Biochemist: What surface of the target does the binder cover?

Structural biologist: A helical face with aromatic, polar and charged side chains, on a hemerythrin-like domain-containing protein from Gammaproteobacteria. All structures and binding changes here are computed, not measured.

Biochemist: The target sequence is: MTDMTATLRLQHYNLPAMDRAHHHFTALLGALPMVSATALPCLLNSLILNAREHFDQEERFMQVTGYPGYESHRRQHQALLKMLADYQQQLQHQAGPDALTLHSQLCLWQDEHQQSWDDPLAQYLRHAHSWHPHEQVVLSVAG

The starting nanobody, numbered sequentially, is: DVQLQASGGGSVQAGGSLRLSCVASQNISKFSSVGWYRQVPGSQRERVALIFLGVPDYAGSVEGRFTISRDNAKNSIYLQMNNLKPEDSAVYYCRARDTREYWGQGTQVTVSS

Co-folded model of the target and the binder:
Amino acid sequence: MTDMTATLRLQHYNLPAMDRAHHHFTALLGALPMVSATALPCLLNSLILNAREHFDQEERFMQVTGYPGYESHRRQHQALLKMLADYQQQLQHQAGPDALTLHSQLCLWQDEHQQSWDDPLAQYLRHAHSWHPHEQVVLSVAG
Amino acid sequence: DVQLQASGGGSVQAGGSLRLSCVASQNISKFSSVGWYRQVPGSQRERVALIFLGVPDYAGSVEGRFTISRDNAKNSIYLQMNNLKPEDSAVYYCRARDTREYWGQGTQVTVSS
Repeated sequence: MTDMTATLRLQHYNLPAMDRAHHHFTALLGALPMVSATALPCLLNSLILNAREHFDQEERFMQVTGYPGYESHRRQHQALLKMLADYQQQLQHQAGPDALTLHSQLCLWQDEHQQSWDDPLAQYLRHAHSWHPHEQVVLSVAG
Repeated sequence: DVQLQASGGGSVQAGGSLRLSCVASQNISKFSSVGWYRQVPGSQRERVALIFLGVPDYAGSVEGRFTISRDNAKNSIYLQMNNLKPEDSAVYYCRARDTREYWGQGTQVTVSS
């Protein structure tokens, strides 16, 4: 199964940039169990940068389509970014959870975020697209 | 294995209130996500309220009327439902997630006009 589950549902909406961000985030996540303590701060910074880009794209998409769940979705994005920033600050003081703990927490976050926030967004866009003319902003996110 | 026991459902007239409870067999503080879903026969189960990463979130149809909370000392998750409407009639399921997803058996809420 390639990206079929998310991207093709949204084909819907054709969000290659979001798919690339998801794949990159997942790859960074997969590196956590094997990362050295010395490399962890760099990997965490990469996770934060990827998450910011990903969330910015999703939030613009939700704004331009008028998604009713925008505020709830944005709150969850900000909660993750704060959690990651707190971890980054803790690492500067040689504290905080180890890489395996962070990996477990982020996998749980990714699963829950997809199920509870991303899947409803995909369903909304699928229905909104079928009831609106092509010129809706939905076409601009097909990019 | 975690077991969730939901209770507190019943019949109430529109405008009334109910408080649902969900008791877990393990400390609920370990769960990254706790929440309530509901299902009407013939429809998919839908999210009603969720606490995830300490942030409560509500479906638009219940926001302002329902309040989710948890009590770690009692291993319990609550849903206070005020100003109930006939559209709120459903089986309500509690859900908790850590590495796995756990569901309660459900409790029926029936709101009559």

Is Phe52Asp with Arg97Ser an upgrade?

Structural biologist: No, a large predicted downgrade, with no reliable pose. Originally, CDR2's Phe52 packs against target Trp109, Glu112 and Trp117, while CDR3's Arg97 forms salt bridges with target Asp111 and Glu112. Adding negative charge and removing positive charge probably both suit this acidic patch badly.

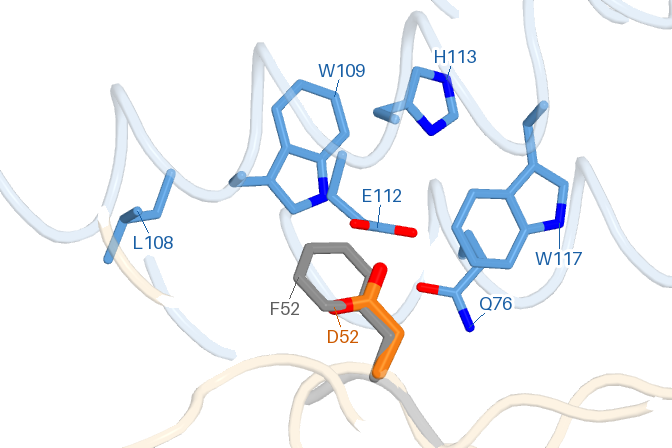
Phe52Asp on the earlier pose near target Trp109, Glu112 and Trp117, with the old side chain gray, the new orange and target residues blue. Here and below, any dashes link polar atoms that lie close in one sampled model; the text goes by what most predictions agree on, which may be fewer bonds.

Biochemist: Could Leu50Ile with Arg97Val give a tighter hold?

Structural biologist: No, a looser hold is predicted, and the pose is uncertain. CDR2's Leu50 lies against target Trp117, and isoleucine keeps its hydrophobic character. Valine cannot replace Arg97's salt bridges, which seems the likelier problem.

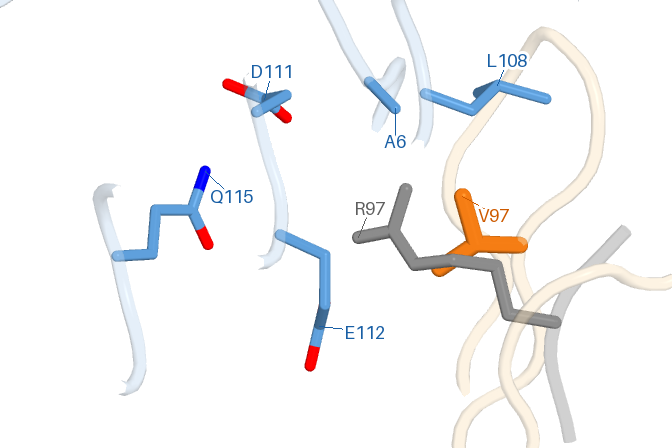
Arg97Val near target Asp111, Glu112 and Gln115.

Biochemist: Does Phe52Gln with Thr99Arg make a better binder?

Structural biologist: Yes, a better one in the prediction, so both carry forward. Gln52 keeps contact with target Trp109 and Glu112 but leaves Trp117, while CDR3's position 99 only grazes target Leu108 either way. Binder Leu50 and Leu53 gain packing on target Glu112 and Leu80, respectively. An uncharged amide may suit this partly polar site, but neither mutation can take sole credit.

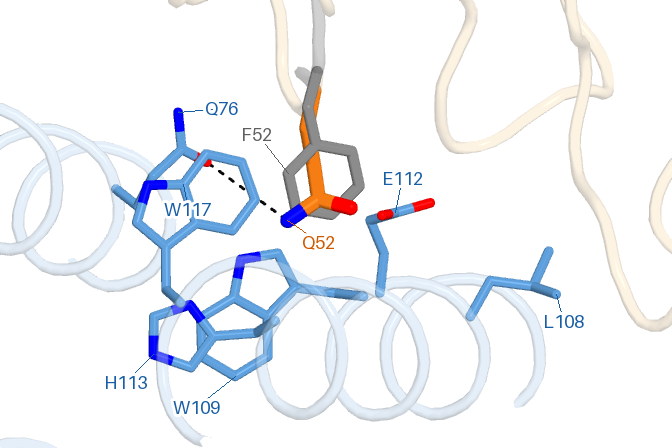
Phe52Gln near target Trp109, Glu112 and Trp117.

Biochemist: What would you expect from Pro56Ala with Asp57Ser?

Structural biologist: Likely weaker binding than the best design so far. CDR2's position 56 skims target Arg75 before and after. Asp57 hydrogen-bonds to target Ser72 and pairs with Arg75; serine bonds to target Gln76 instead, still touching Trp117. New contacts elsewhere apparently fail to offset the lost salt bridge or proline's rigidity.

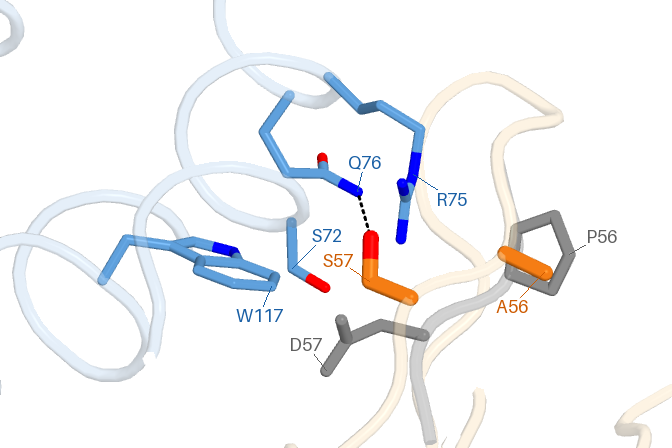
Pro56Ala and Asp57Ser near target Ser72, Arg75 and Gln76.

Biochemist: Is Asp57Ser with Arg99Ile an upgrade?

Structural biologist: No, a predicted downgrade. Ser57 retains only the packing on target Trp117, though binder Glu63 now pairs with target Arg75. Ile99, like arginine, merely brushes target Leu108. Losing Asp57's polar contacts may matter in this setting, as may losing positive charge at 99.

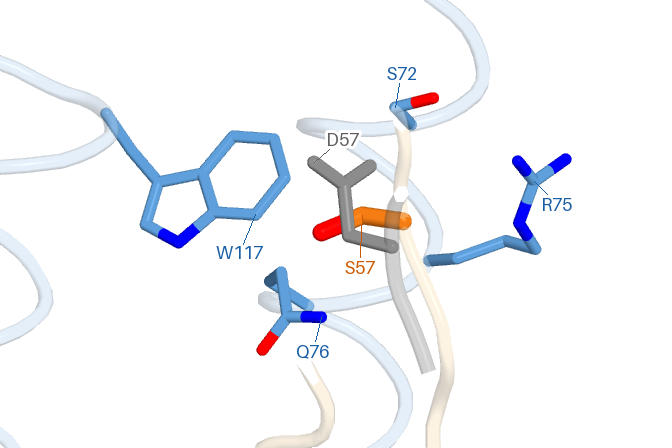
Asp57Ser near target Ser72, Arg75 and Trp117.

Biochemist: Could Gln52Leu with Arg95Tyr tighten the hold?

Structural biologist: No, the modelled hold is looser. Leu52 adds contact with target Trp117, but binder Leu53 leaves target Ala79 and Leu80. In CDR3, Arg95's salt bridge to target Glu112 and hydrogen bond to Gln115 give way to tyrosine packing and hydrogen-bonding on Glu112. That carboxylate plausibly prefers a charged partner.

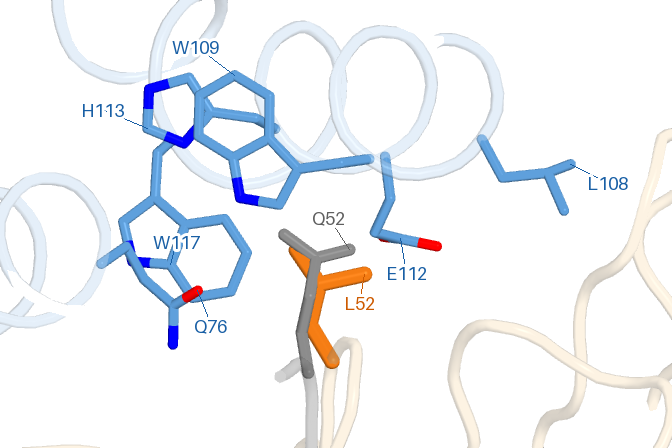
Gln52Leu near target Trp109, Glu112 and Trp117.

Biochemist: Does Leu50Pro with Asp57Ser make a better binder?

Structural biologist: Yes, a far better one by prediction, and it becomes the best design so far. Leu50 packs on target Glu112 and Trp117, whereas proline only grazes Glu112 and Ser116. Ser57 leaves target Ser72 and Arg75 and hydrogen-bonds to the Ser116 backbone, as framework Arg47 gives up that role and gains packing on target Pro120. Binder Val55 settles against target Ser72 and Trp117. Since the earlier Ser57 mutants fare worse, proline may let CDR2 seat differently.

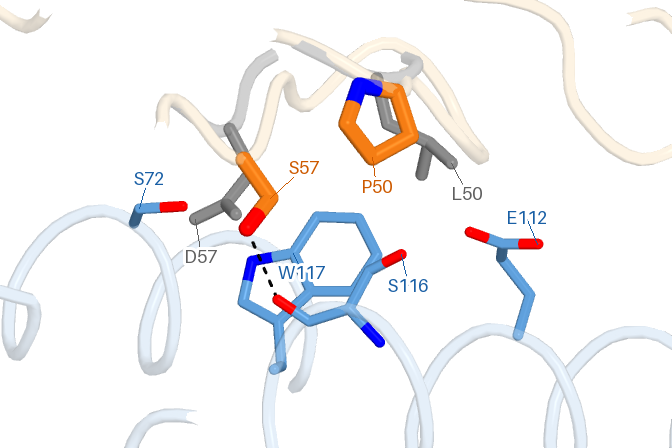
Leu50Pro and Asp57Ser near target Ser116 and Trp117, with the old binder laid onto the new pose.

Biochemist: What would you expect from Val55Asp with Arg97Lys?

Structural biologist: Much weaker binding, probably. CDR2's Val55 nestles among target Ser72, Arg75, Gln76 and Trp117; aspartate keeps only Arg75, albeit with a salt bridge. Lys97 still pairs with target Asp111 and Glu112 but loses arginine's packing on Asp111 and hydrogen bond to Gln115. Charge pairing alone seems a poor substitute for fit.

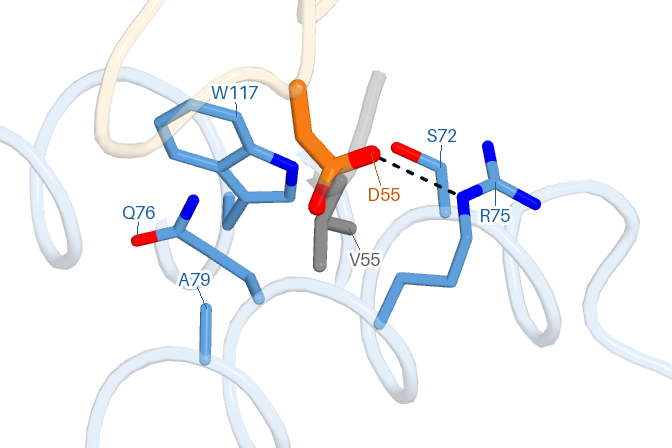
Val55Asp near target Ser72, Arg75, Gln76 and Trp117.

Biochemist: Is Leu53Gly with Ser57Thr an upgrade?

Structural biologist: No, a steep predicted downgrade, and the pose shifts. CDR2's Leu53 rests on target Ala79 and Trp109, whereas glycine makes only glancing contact around Trp109. Thr57 sits against target Arg75 and Gln76, without serine's bond to the Ser116 backbone. Removing leucine may cost the loop a hydrophobic anchor.

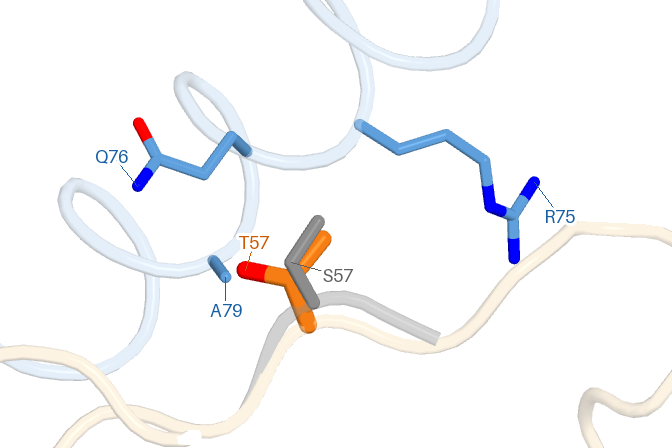
Ser57Thr near target Arg75 and Gln76, with the old binder laid onto the new pose.

Biochemist: Could Ser57Thr with Arg99Asn give a tighter hold?

Structural biologist: No, a much looser one is predicted, without a dependable pose. Threonine's extra methyl might crowd Ser57's place against target Ser116 and Trp117. In the best design so far, Arg99 hydrogen-bonds to target Ser104, which the shorter asparagine may not reach.

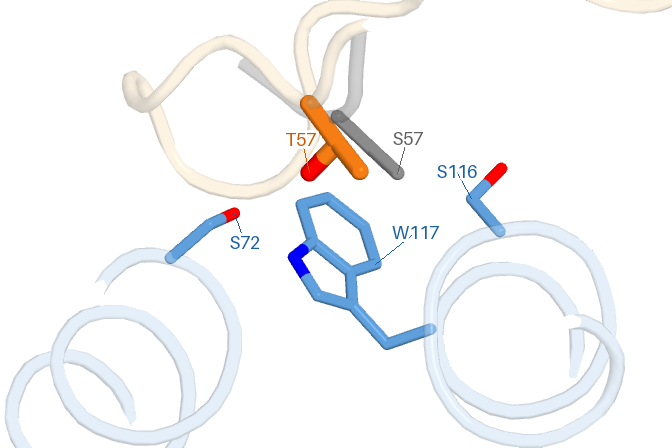
Ser57Thr on the earlier pose near target Ser116 and Trp117.

Biochemist: Does Leu53Gly with Asp98Glu make a better binder?

Structural biologist: No, a far poorer one in the model. CDR3's position 98 stays peripheral, brushing target Asp111 instead of Leu108. Gly53 again loses the packing on target Ala79 and Trp109, and the pose shifts, with binder Ser33 losing its hydrogen bond to target Glu112. Both Gly53 mutants rearrange alike, which points toward the missing leucine.

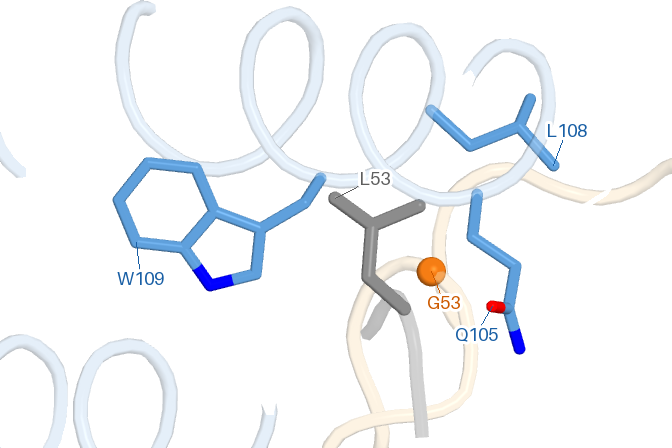
Leu53Gly near target Gln105, Leu108 and Trp109, with the old binder laid onto the new pose.

Biochemist: What would you expect from Val55Gln with Ser57Thr?

Structural biologist: Likely much weaker binding, though no trustworthy pose emerges. Val55 and Ser57 both lie against target Trp117. A longer, polar glutamine and a branched threonine could each disturb that fit.

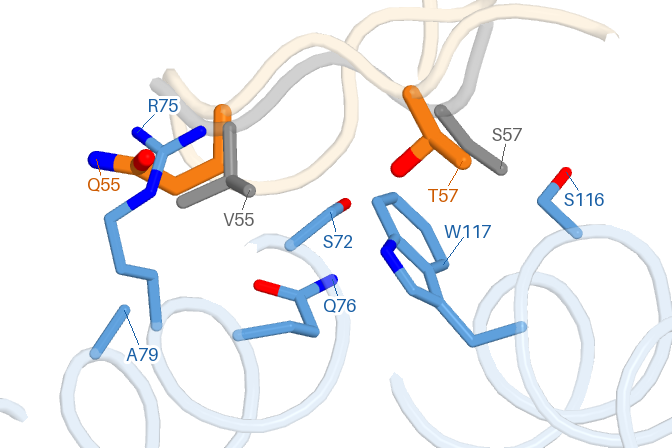
Val55Gln and Ser57Thr on the earlier pose near target Gln76, Ser116 and Trp117.

Biochemist: Is Ser32Gly with Leu53Arg an upgrade?

Structural biologist: No, a large predicted downgrade. CDR1's Ser32 touches target Leu108, while glycine has no lasting contact. Arg53 reaches target Met83 instead of Ala79 and Trp109, and binder Gln52 loses its hydrogen bond to target Gln76. A long, charged side chain probably suits leucine's hydrophobic site poorly.

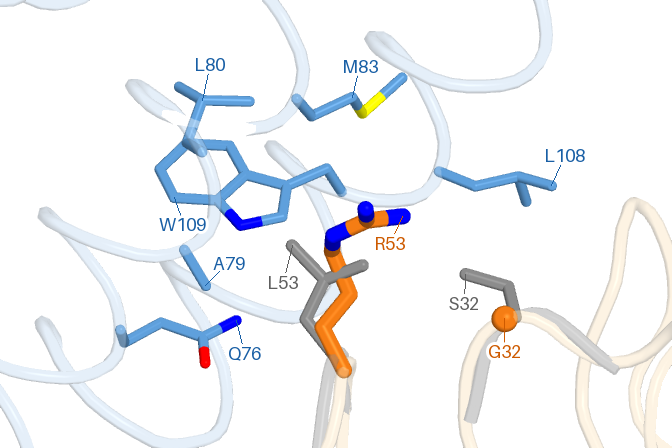
Leu53Arg and Ser32Gly near target Ala79, Met83, Leu108 and Trp109.

Biochemist: Could Pro50Leu with Gln52Phe tighten the hold?

Structural biologist: No, restoring these starting residues gives a much looser predicted hold. Leu50 regains target Trp117. Phe52 keeps glutamine's packing partners and bonds to target Gln76 through its own backbone. However, binder Ser32, Ser33 and Arg47 lose contacts with target Leu108, Glu112 and Pro120, respectively. The added bulk may unsettle the wider interface.

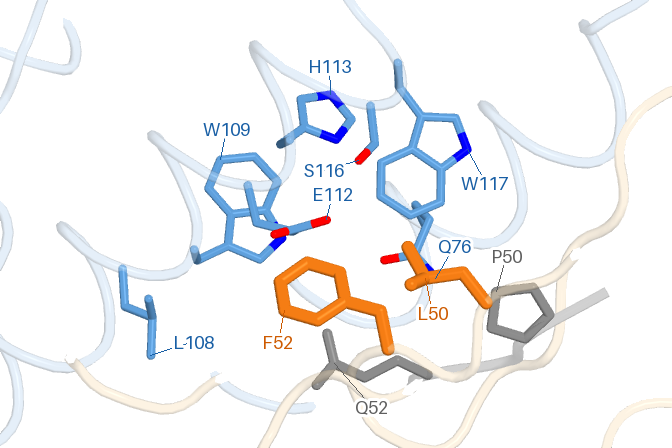
Pro50Leu and Gln52Phe near target Gln76, Trp109, Glu112 and Trp117.

Biochemist: Does Ser57Val with Arg95Thr make a better binder?

Structural biologist: No, it is predicted to be far poorer, with its placement unresolved. Valine lacks Ser57's hydroxyl for bonding to the target Ser116 backbone, and threonine cannot form Arg95's salt bridge with target Glu112. Either loss could matter.

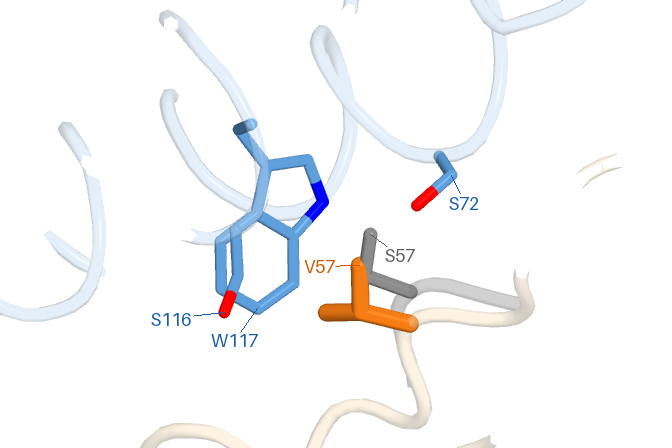
Ser57Val on the earlier pose near target Ser116 and Trp117.

Biochemist: Which design comes out best overall?

Structural biologist: The one carrying Leu50Pro, Phe52Gln, Asp57Ser and Thr99Arg. Its interface is modelled confidently, and its predicted binding is far better than the starting design's.

Its sequence is: DVQLQASGGGSVQAGGSLRLSCVASQNISKFSSVGWYRQVPGSQRERVAPIQLGVPSYAGSVEGRFTISRDNAKNSIYLQMNNLKPEDSAVYYCRARDRREYWGQGTQVTVSS

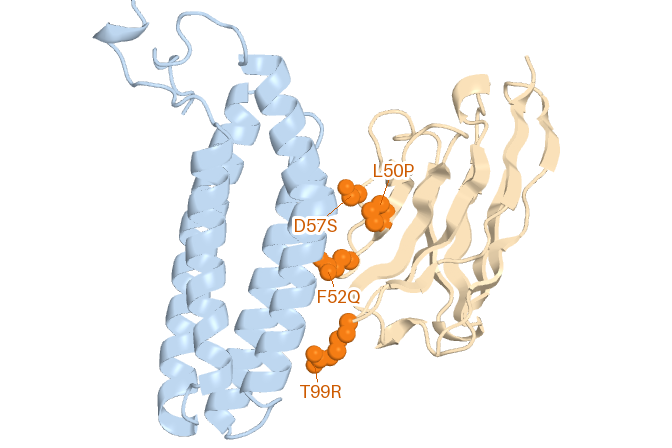
The final complex, with the target pale blue, the binder pale orange and side chains that differ from the start as orange spheres.

Biochemist: What does this target want from a binder?

Structural biologist: The predictions favor arginines at binder positions 95 and 97, facing the target's acidic Asp111 and Glu112 patch, with Arg99 reaching target Ser104. Around target Trp109 and Trp117, they favor hydrophobic Leu53 and Val55, beside an uncharged Gln52 that bonds to target Gln76. They also favor compact Pro50 together with a small Ser57 that bonds to the target Ser116 backbone.

They disfavor replacing those arginines, aspartate at 52, glycine or arginine at 53, polar or charged residues at 55, and branched side chains at 57. Because the mutations come in pairs, each individual preference remains an inference.